# Changing a nanobody against DNA polymerase III subunit psi

Target, DNA polymerase III subunit psi from Bacteroidota: METALFESIFSEQLYTVNTAPTIVITQPWEKIEIEERTLLSKILSALRLSLETVSIKYQPSLDLSHWAQKPKHLIYFGEPVKGLPQYEVVEANGVSIVISESLKDLLPNDATRKKLWLALKKQFSV

Starting nanobody, numbered sequentially along the chain: DVQLQASGGGSVQAGGSLRLSCVASQNFPSNDLMGWYRQVPGSQRERVALIQGRKTIYAGSVEGRFTISRDNAKNSIYLQMNNLKPEDSAVYYCRAYGIFDYWGQGTQVTVSS

The predicted pose of the binder on its target:
Amino acid sequence: METALFESIFSEQLYTVNTAPTIVITQPWEKIEIEERTLLSKILSALRLSLETVSIKYQPSLDLSHWAQKPKHLIYFGEPVKGLPQYEVVEANGVSIVISESLKDLLPNDATRKKLWLALKKQFSV
Amino acid sequence: DVQLQASGGGSVQAGGSLRLSCVASQNFPSNDLMGWYRQVPGSQRERVALIQGRKTIYAGSVEGRFTISRDNAKNSIYLQMNNLKPEDSAVYYCRAYGIFDYWGQGTQVTVSS
């Protein structure tokens, strides 16, 4: 049984490796329309994820300073973040981050959806 | 890729009915969001009806008159349009939702007073 090895090798890696990717939205989930939810669900499915396998956090801005546990992968949907590029993989404090405009703003814009998808493919190595 | 083909448009007098069909070239899961939009020249496409599984959503202007439905055996969605009004005249498009948009080619509906 690998319990002792598991605790010595995987106590931190298991928690971080098994930590669900985190989706930050800047409006409460209840206000996210069906078309927006569908877009997010399709994106996640293409990454071999689902709404059930990710952590969804509502915050008005991208601020991880008070998080007790940091995800390995974070996708942010919202207003531009000062000093950080959109639609590129950003590595910060052990967190891989992709910044996107809101789901609402992505719906009518195929060009930005393509940029997001390319960044996410890189982020998740797919 | 999903290929969509809309049909069933035509001309009717006000108060009449039409049934639009949209056939997908590939199977799509019953839980996929699909819908109907319409567009008059010079305007943006407007959402008419959505369906996902058994859930339906309608624009206020058509609620009670139009019914969207799905036949998974035929890979099709339908729009039953009753009590048609001249303001319903438009090109009607079906849509399937993905990361990128899938649109059918439109079918013209013309309602004469």

All structures and effects on binding here are computed judgments of a modelled interface, not measurements.

## p.Ile99Trp + p.Asp101Tyr

Briefly: p.Ile99Trp + p.Asp101Tyr and predicted binding?

They impair it greatly. In the binder's CDR3 loop, Ile99 rests against target Lys42, Ile43 and Trp117, and Asp101 forms a salt bridge with target Arg113. With both aromatics, the binder cannot be placed reliably, perhaps because of crowding. The starting nanobody remains the reference, the best design so far and the base for the next.

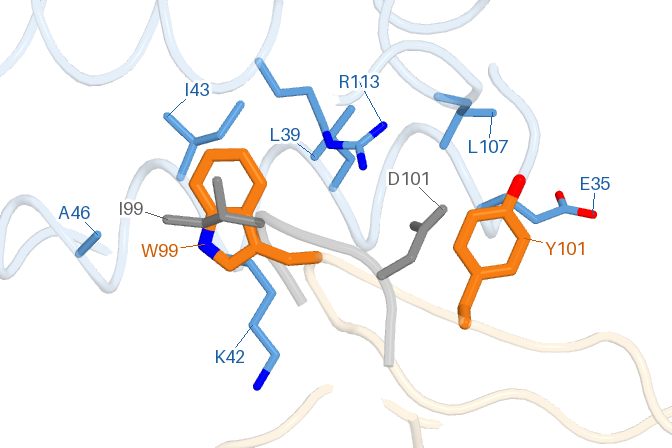
Changes p.Ile99Trp + p.Asp101Tyr, old side chains gray and new ones orange, with target Lys42, Ile43 and Arg113 in blue. Here and below, any dashes link polar atoms that lie close in one sampled model; the text counts only contacts that most of the models share.

## p.Asn31Asp + p.Ile99Leu

What is the expected affinity change for p.Asn31Asp + p.Ile99Leu?

An increase, and both enter the reference. Leu99 keeps the hydrophobic contact with target Ile43 and Trp117 and the backbone hydrogen bond to Arg113, but leaves Lys42. Neither residue at binder position 31 touches the target consistently, so the contacts do not explain the gain.

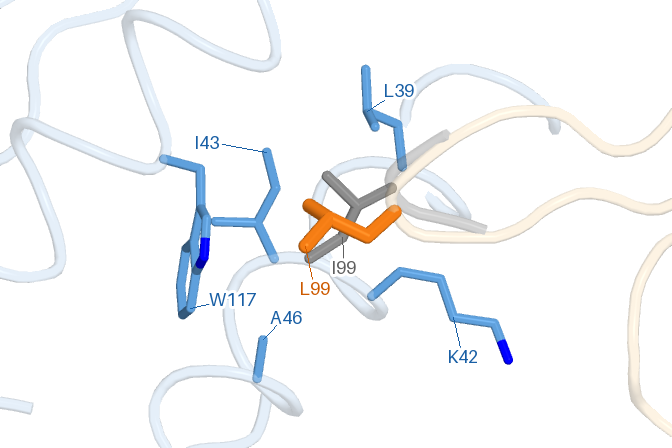
Change p.Ile99Leu with target Lys42, Ile43 and Trp117.

## p.Leu50His + p.Tyr97Phe + p.Leu99Ile

Say we put p.Leu50His + p.Tyr97Phe + p.Leu99Ile into the binder. Gain, loss, or no real change in predicted binding?

A large loss, so the reference stands. Binder Leu50 and Tyr97 both lie against target Glu35, and the tyrosine also hydrogen-bonds to it. The new design yields no trustworthy complex, leaving the cause unresolved.

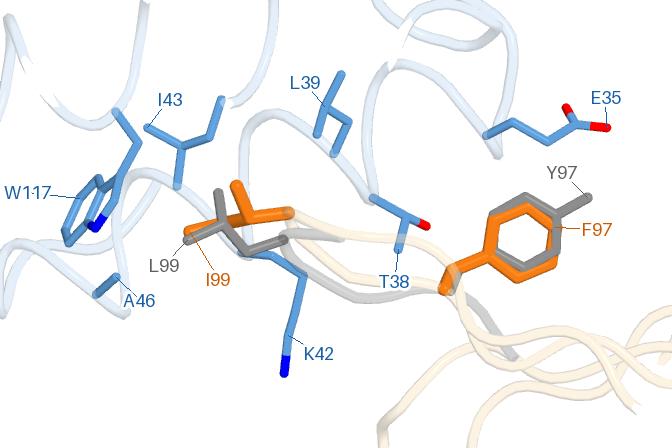
Changes p.Tyr97Phe + p.Leu99Ile with target Glu35, Thr38 and Ile43.

## p.Ile57Tyr + p.Tyr97Arg + p.Leu99Ile

What does p.Ile57Tyr + p.Tyr97Arg + p.Leu99Ile do to modelled binding?

It impairs it severely, and nothing is kept. In the reference, these positions meet target Ile34, Glu35 and Ile43 respectively; afterward, no dependable arrangement emerges. Arginine's length and charge may suit position 97 poorly, but its effect is not isolated.

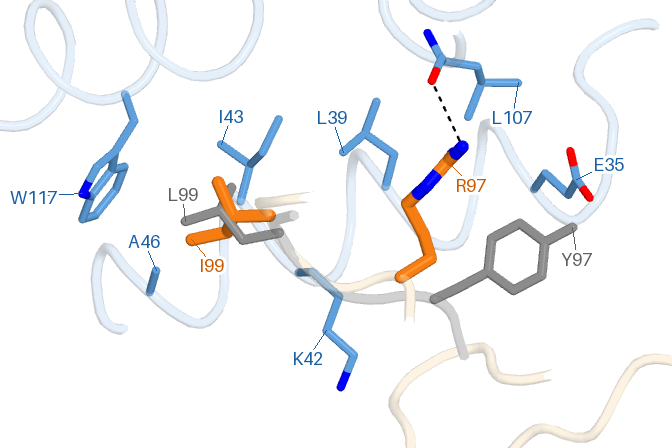
Changes p.Tyr97Arg + p.Leu99Ile with target Glu35, Ile43 and Leu107.

## p.Gln52Tyr + p.Ile57Trp + p.Asp101Tyr

How is affinity expected to move with p.Gln52Tyr + p.Ile57Trp + p.Asp101Tyr?

Sharply down, and the reference holds. The binder's new rings at 52 and 57 lose contact with target Ile34, while Tyr101 trades the salt bridge to target Arg113 for a backbone hydrogen bond. Despite new packing elsewhere, target Glu35 loses its polar bonds to binder Arg95 and Tyr97, a plausible cost.

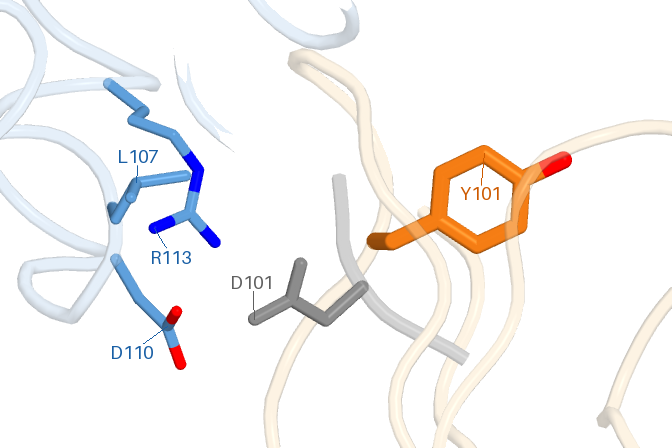
Change p.Asp101Tyr with target Leu107, Asp110 and Arg113.

## p.Arg54Gly + p.Ile57Tyr + p.Tyr97Val

Suppose the binder carries p.Arg54Gly + p.Ile57Tyr + p.Tyr97Val. Predicted gain, loss, or neither?

A large gain, and all three join the reference. Val97 gives up tyrosine's hydrogen bond but nestles against target Glu35 and Thr38. Binder Tyr57 still covers target Ile34, and position 54 makes no lasting contact either way.

Elsewhere, binder Asp31 and Arg47 gain salt bridges to target Lys42 and Glu33 respectively, and binder Gln52 leaves target Ile34 to hydrogen-bond with Thr38. The compact valine may let the surfaces settle together, though the credit belongs to the set.

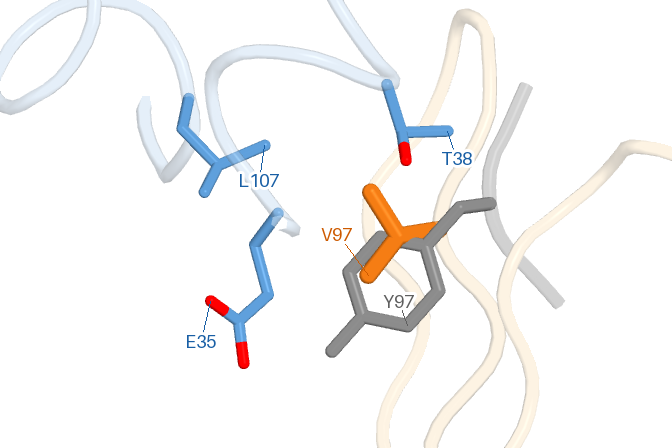
Change p.Tyr97Val with target Glu35, Thr38 and Leu107.

## p.Leu50Ile + p.Leu99Ala + p.Phe100Leu

Briefly: p.Leu50Ile + p.Leu99Ala + p.Phe100Leu and computed binding?

They impair it and are dropped. Ala99 keeps the backbone bond to target Arg113 but cannot reach Lys42 and Ile43 as leucine does, which probably matters. Binder Ile50 takes over from Tyr57 against target Ile34, and position 100 stays peripheral.

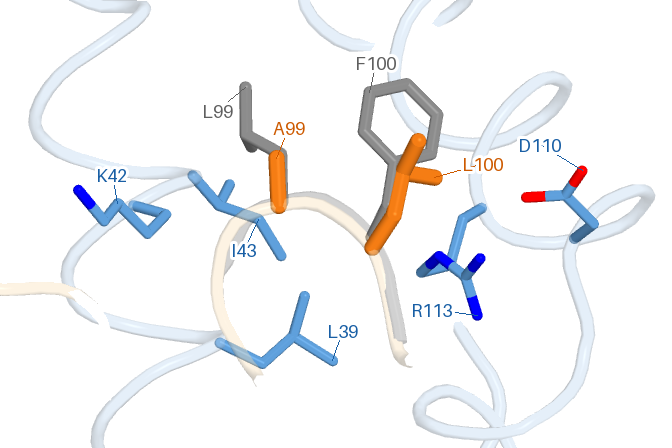
Changes p.Leu99Ala + p.Phe100Leu with target Lys42, Ile43 and Arg113.

## p.Asp32Tyr + p.Phe100Trp

What is the expected affinity change for p.Asp32Tyr + p.Phe100Trp?

A decrease, so neither is kept. Tyr32 touches target Lys42 but cannot pair with its charge as aspartate does. Trp100 adds contact with target Asp110 and Lys114, while binder Tyr57 leaves target Ile34. The added surface apparently fails to repay those losses.

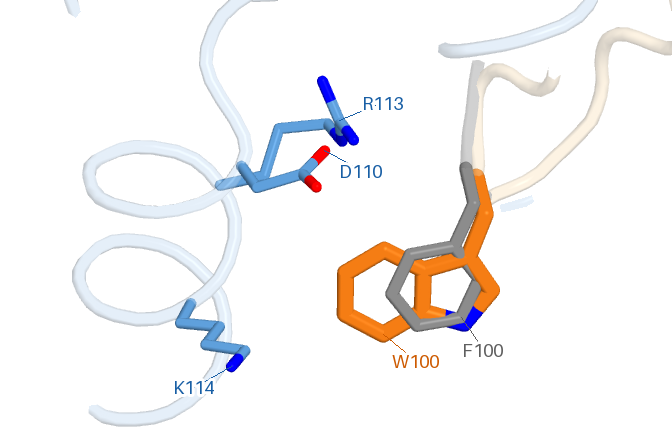
Change p.Phe100Trp with target Asp110, Arg113 and Lys114.

## p.Leu33Ala + p.Leu99Ile

Say we introduce p.Leu33Ala + p.Leu99Ile. Does predicted binding rise, fall or hold?

It falls steeply, leaving the reference unchanged. Binder Leu33 spans target Ile34, Glu35 and Thr38, whereas alanine only grazes Thr38. Ile99 lacks leucine's contact with target Ile43. Binder Val97 and Asp101 also part from target Thr38 and Leu107, suggesting a generally looser fit.

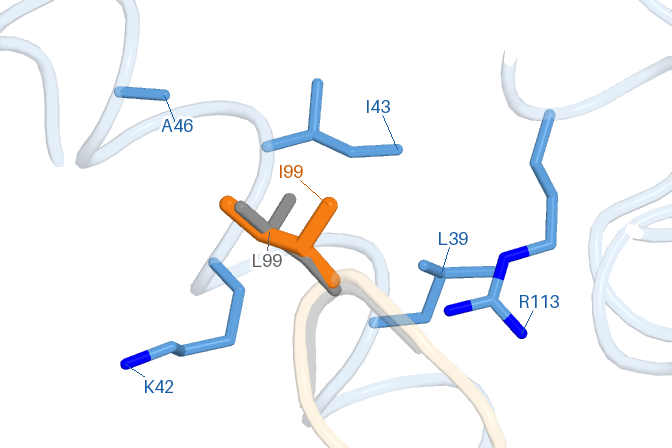
Change p.Leu99Ile with target Lys42, Ile43 and Arg113.

## p.Pro29Val + p.Gly98Trp

In short, how does p.Pro29Val + p.Gly98Trp affect modelled binding?

It impairs it greatly, and both are discarded. Binder Pro29 skims target Lys42, and Gly98 lies lightly against target Thr38, Leu39 and Lys42. The new design has no credible docked structure. Possibly tryptophan cannot fit where glycine passes the target helix.

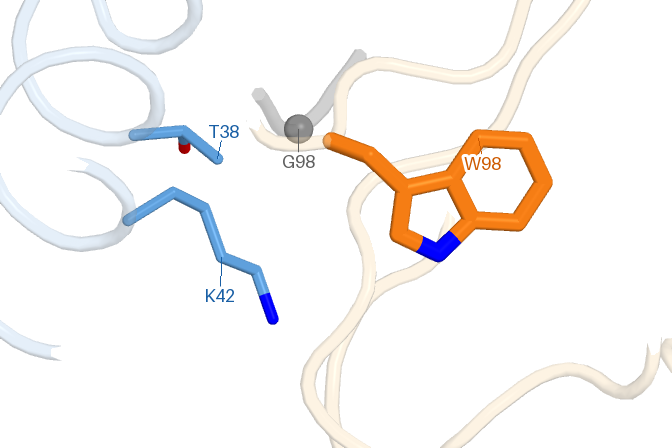
Change p.Gly98Trp with target Thr38 and Lys42.

## p.Pro29Thr + p.Asp31Ser

What shift in affinity is expected from p.Pro29Thr + p.Asp31Ser?

An increase, making this the new reference. In CDR1, proline's glancing contact and aspartate's salt bridge give way to hydrogen bonds from Thr29 and Ser31 to target Lys42. Since binder Asp32 already supplies a countercharge, small hydroxyl side chains may be a better way to surround the lysine's amino group.

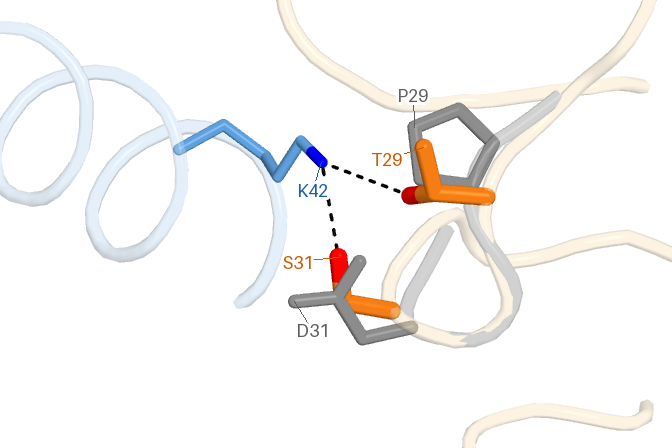
Changes p.Pro29Thr + p.Asp31Ser with target Lys42.

## p.Leu50Thr + p.Phe100Tyr + p.Asp101Val

Say we build in p.Leu50Thr + p.Phe100Tyr + p.Asp101Val. Computed gain, loss, or no real change?

A large loss, and none is retained. Binder positions 50 and 100 lose their faint contacts, and 101 moves from target Leu107 to Arg113. Binder Arg95 loses its salt bridge to target Glu35, and binder Leu99 its backbone bond to Arg113. These indirect effects may explain the drop.

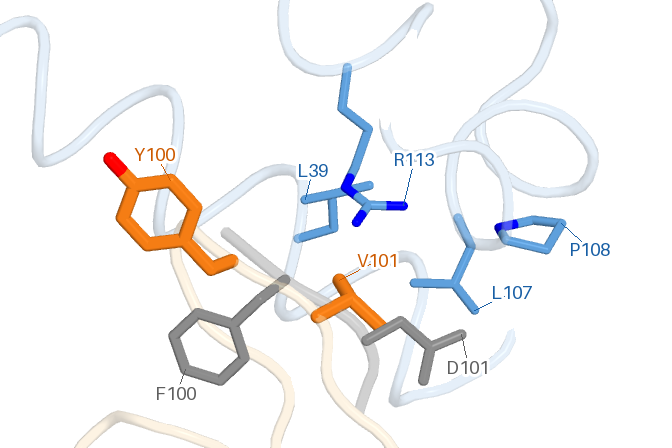
Changes p.Phe100Tyr + p.Asp101Val with target Leu107, Pro108 and Arg113.

## p.Arg95Asn + p.Leu99Trp

Briefly: p.Arg95Asn + p.Leu99Trp and predicted binding?

They impair it severely, and the reference stays. No reliable complex is obtained. Neutral asparagine cannot reproduce arginine's salt bridge to target Glu35, and tryptophan may overfill leucine's place against target Lys42 and Ile43. Either could be responsible.

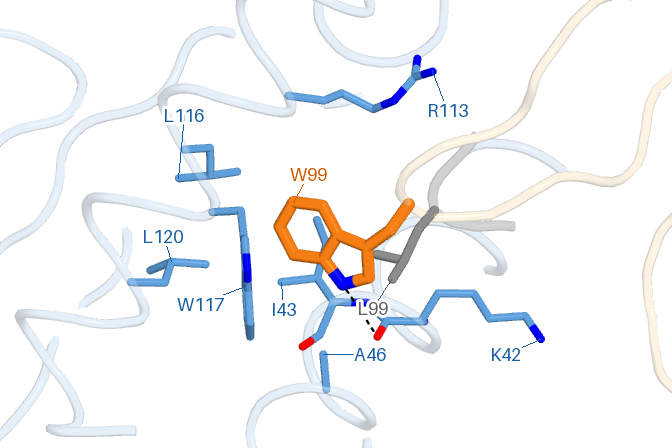
Change p.Leu99Trp with target Lys42, Ile43 and Trp117.

## p.Gln52Asn + p.Gly98Tyr

What is the expected affinity change for p.Gln52Asn + p.Gly98Tyr?

A large decrease, so both are set aside. The binder's placement becomes uncertain. Asparagine may be too short for glutamine's hydrogen bond to target Thr38, and tyrosine may collide with the helix that glycine only brushes.

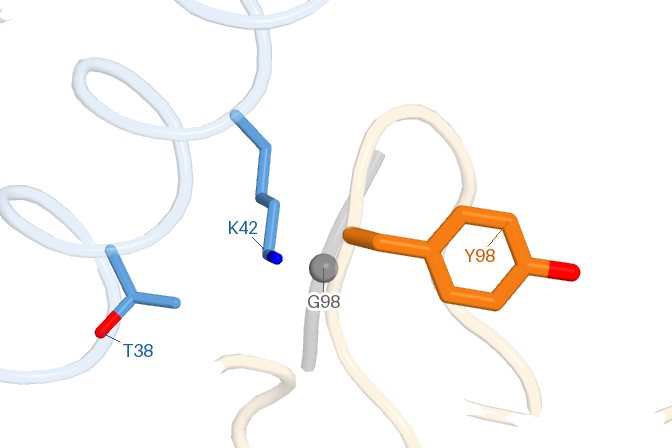
Change p.Gly98Tyr with target Thr38 and Lys42.

## p.Gln52Asn + p.Tyr57Val

Suppose we make p.Gln52Asn + p.Tyr57Val. Gain, loss, or no difference in modelled binding?

A large loss, and neither carries forward. Asn52 barely reaches target Thr38, to which glutamine hydrogen-bonds, and Val57 loses tyrosine's contact with target Ile34. Both changes shorten CDR2 side chains, suggesting that reach matters here.

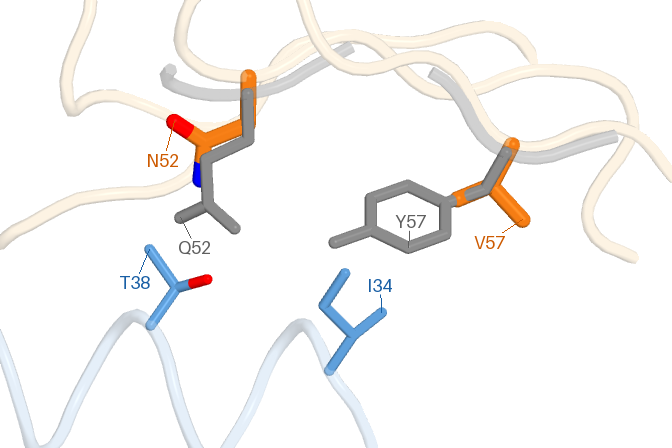
Changes p.Gln52Asn + p.Tyr57Val with target Ile34 and Thr38.

## p.Leu50Ala + p.Gly98Leu + p.Asp101Asn

What does p.Leu50Ala + p.Gly98Leu + p.Asp101Asn do to computed binding?

It impairs it greatly, so the reference holds. Ala50 falls out of contact, Leu98 only skims target Leu39 and Lys42, and Asn101 swaps packing against target Leu107 for hydrogen bonds with its backbone and with Asp110. Other contacts form too, but binder Thr29 and Leu99 release target Lys42, and binder Arg95 loses its bridge to target Glu35. Those losses seem to weigh more.

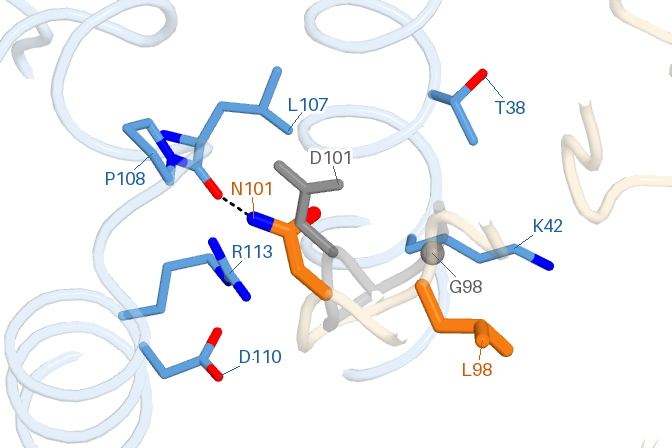
Changes p.Gly98Leu + p.Asp101Asn with target Lys42, Leu107 and Asp110.

## p.Gly98Glu + p.Leu99Ile

How is affinity expected to respond to p.Gly98Glu + p.Leu99Ile?

With a large decrease, and both are dropped. Ile99 preserves leucine's contacts, and Glu98 adds a salt bridge to target Lys42. However, binder Thr29 and Ser31 lose their bonds to that lysine, and binder Arg95 no longer pairs with target Glu35. The glutamate may displace an existing network instead of extending it.

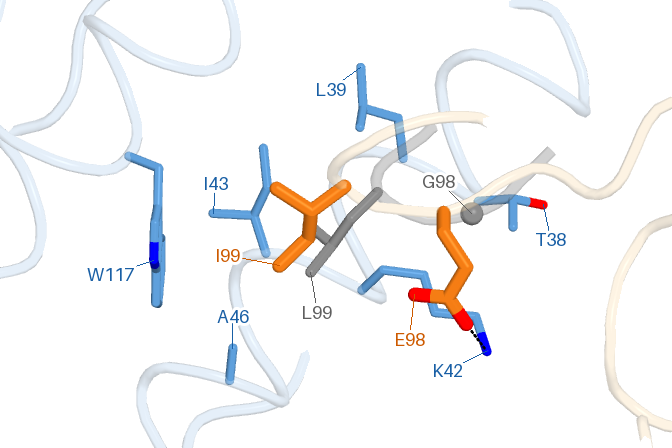
Changes p.Gly98Glu + p.Leu99Ile with target Thr38, Lys42 and Ile43.

## p.Thr29Ser + p.Gly53Asn + p.Val97Ile

Say we introduce p.Thr29Ser + p.Gly53Asn + p.Val97Ile. Gain, loss, or no real change in predicted binding?

No real change, so the reference stays. Ile97 keeps valine's contacts and also reaches target Leu107, while binder Asn53 makes no lasting contact. Ser29 loses the hydrogen bond to target Lys42, and binder Arg95 its bridge to target Glu35. Gains and losses may roughly cancel.

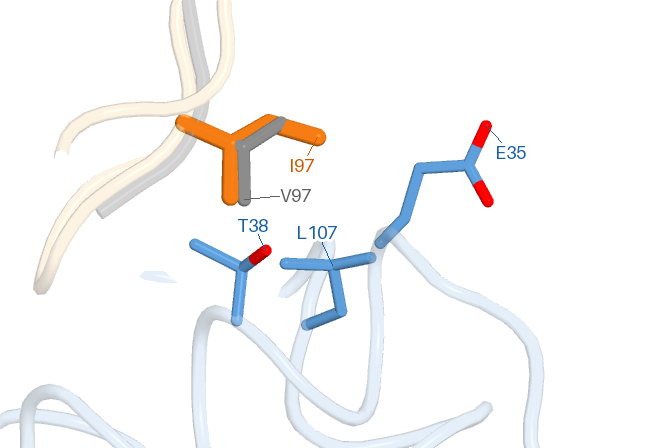
Change p.Val97Ile with target Glu35, Thr38 and Leu107.

## What does this target want from a binder?

The best design overall carries p.Pro29Thr + p.Asn31Ser + p.Arg54Gly + p.Ile57Tyr + p.Tyr97Val + p.Ile99Leu. Its interface is confidently modelled, and it is predicted to bind far better than the starting nanobody.

Its sequence: DVQLQASGGGSVQAGGSLRLSCVASQNFTSSDLMGWYRQVPGSQRERVALIQGGKTYYAGSVEGRFTISRDNAKNSIYLQMNNLKPEDSAVYYCRAVGLFDYWGQGTQVTVSS

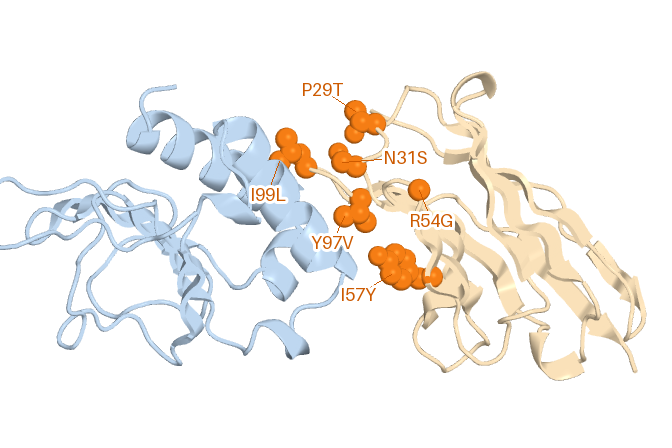
The whole final complex, target pale blue and binder pale orange, with side chains that differ from the start as orange spheres.

The predictions favor polar partners around the target's exposed charges. Target Lys42 takes an acid at binder position 32 and small hydroxyl side chains, Thr29 and Ser31. Target Glu35 takes binder Tyr37, Arg47 and Arg95, with Arg47 also pairing with target Glu33.

They also favor close packing along the target helix. Binder Leu33 and Tyr57 cover target Ile34, a branched aliphatic residue at 97 (valine or isoleucine) meets target Glu35 and Thr38, and binder Gln52 has the length to hydrogen-bond with Thr38. Binder Leu99 lies against target Lys42 and Ile43 while its backbone holds Arg113, and binder Asp101 rests on target Leu107.

The predictions argue against replacing binder Gly98 or Asp101, putting tryptophan at 99, shortening 33, 52, 57 or 99, and removing the charge at 32 or 95. Because the changes come in groups, these single-position preferences are inferences. More broadly, a new contact is worth judging alongside whatever it displaces.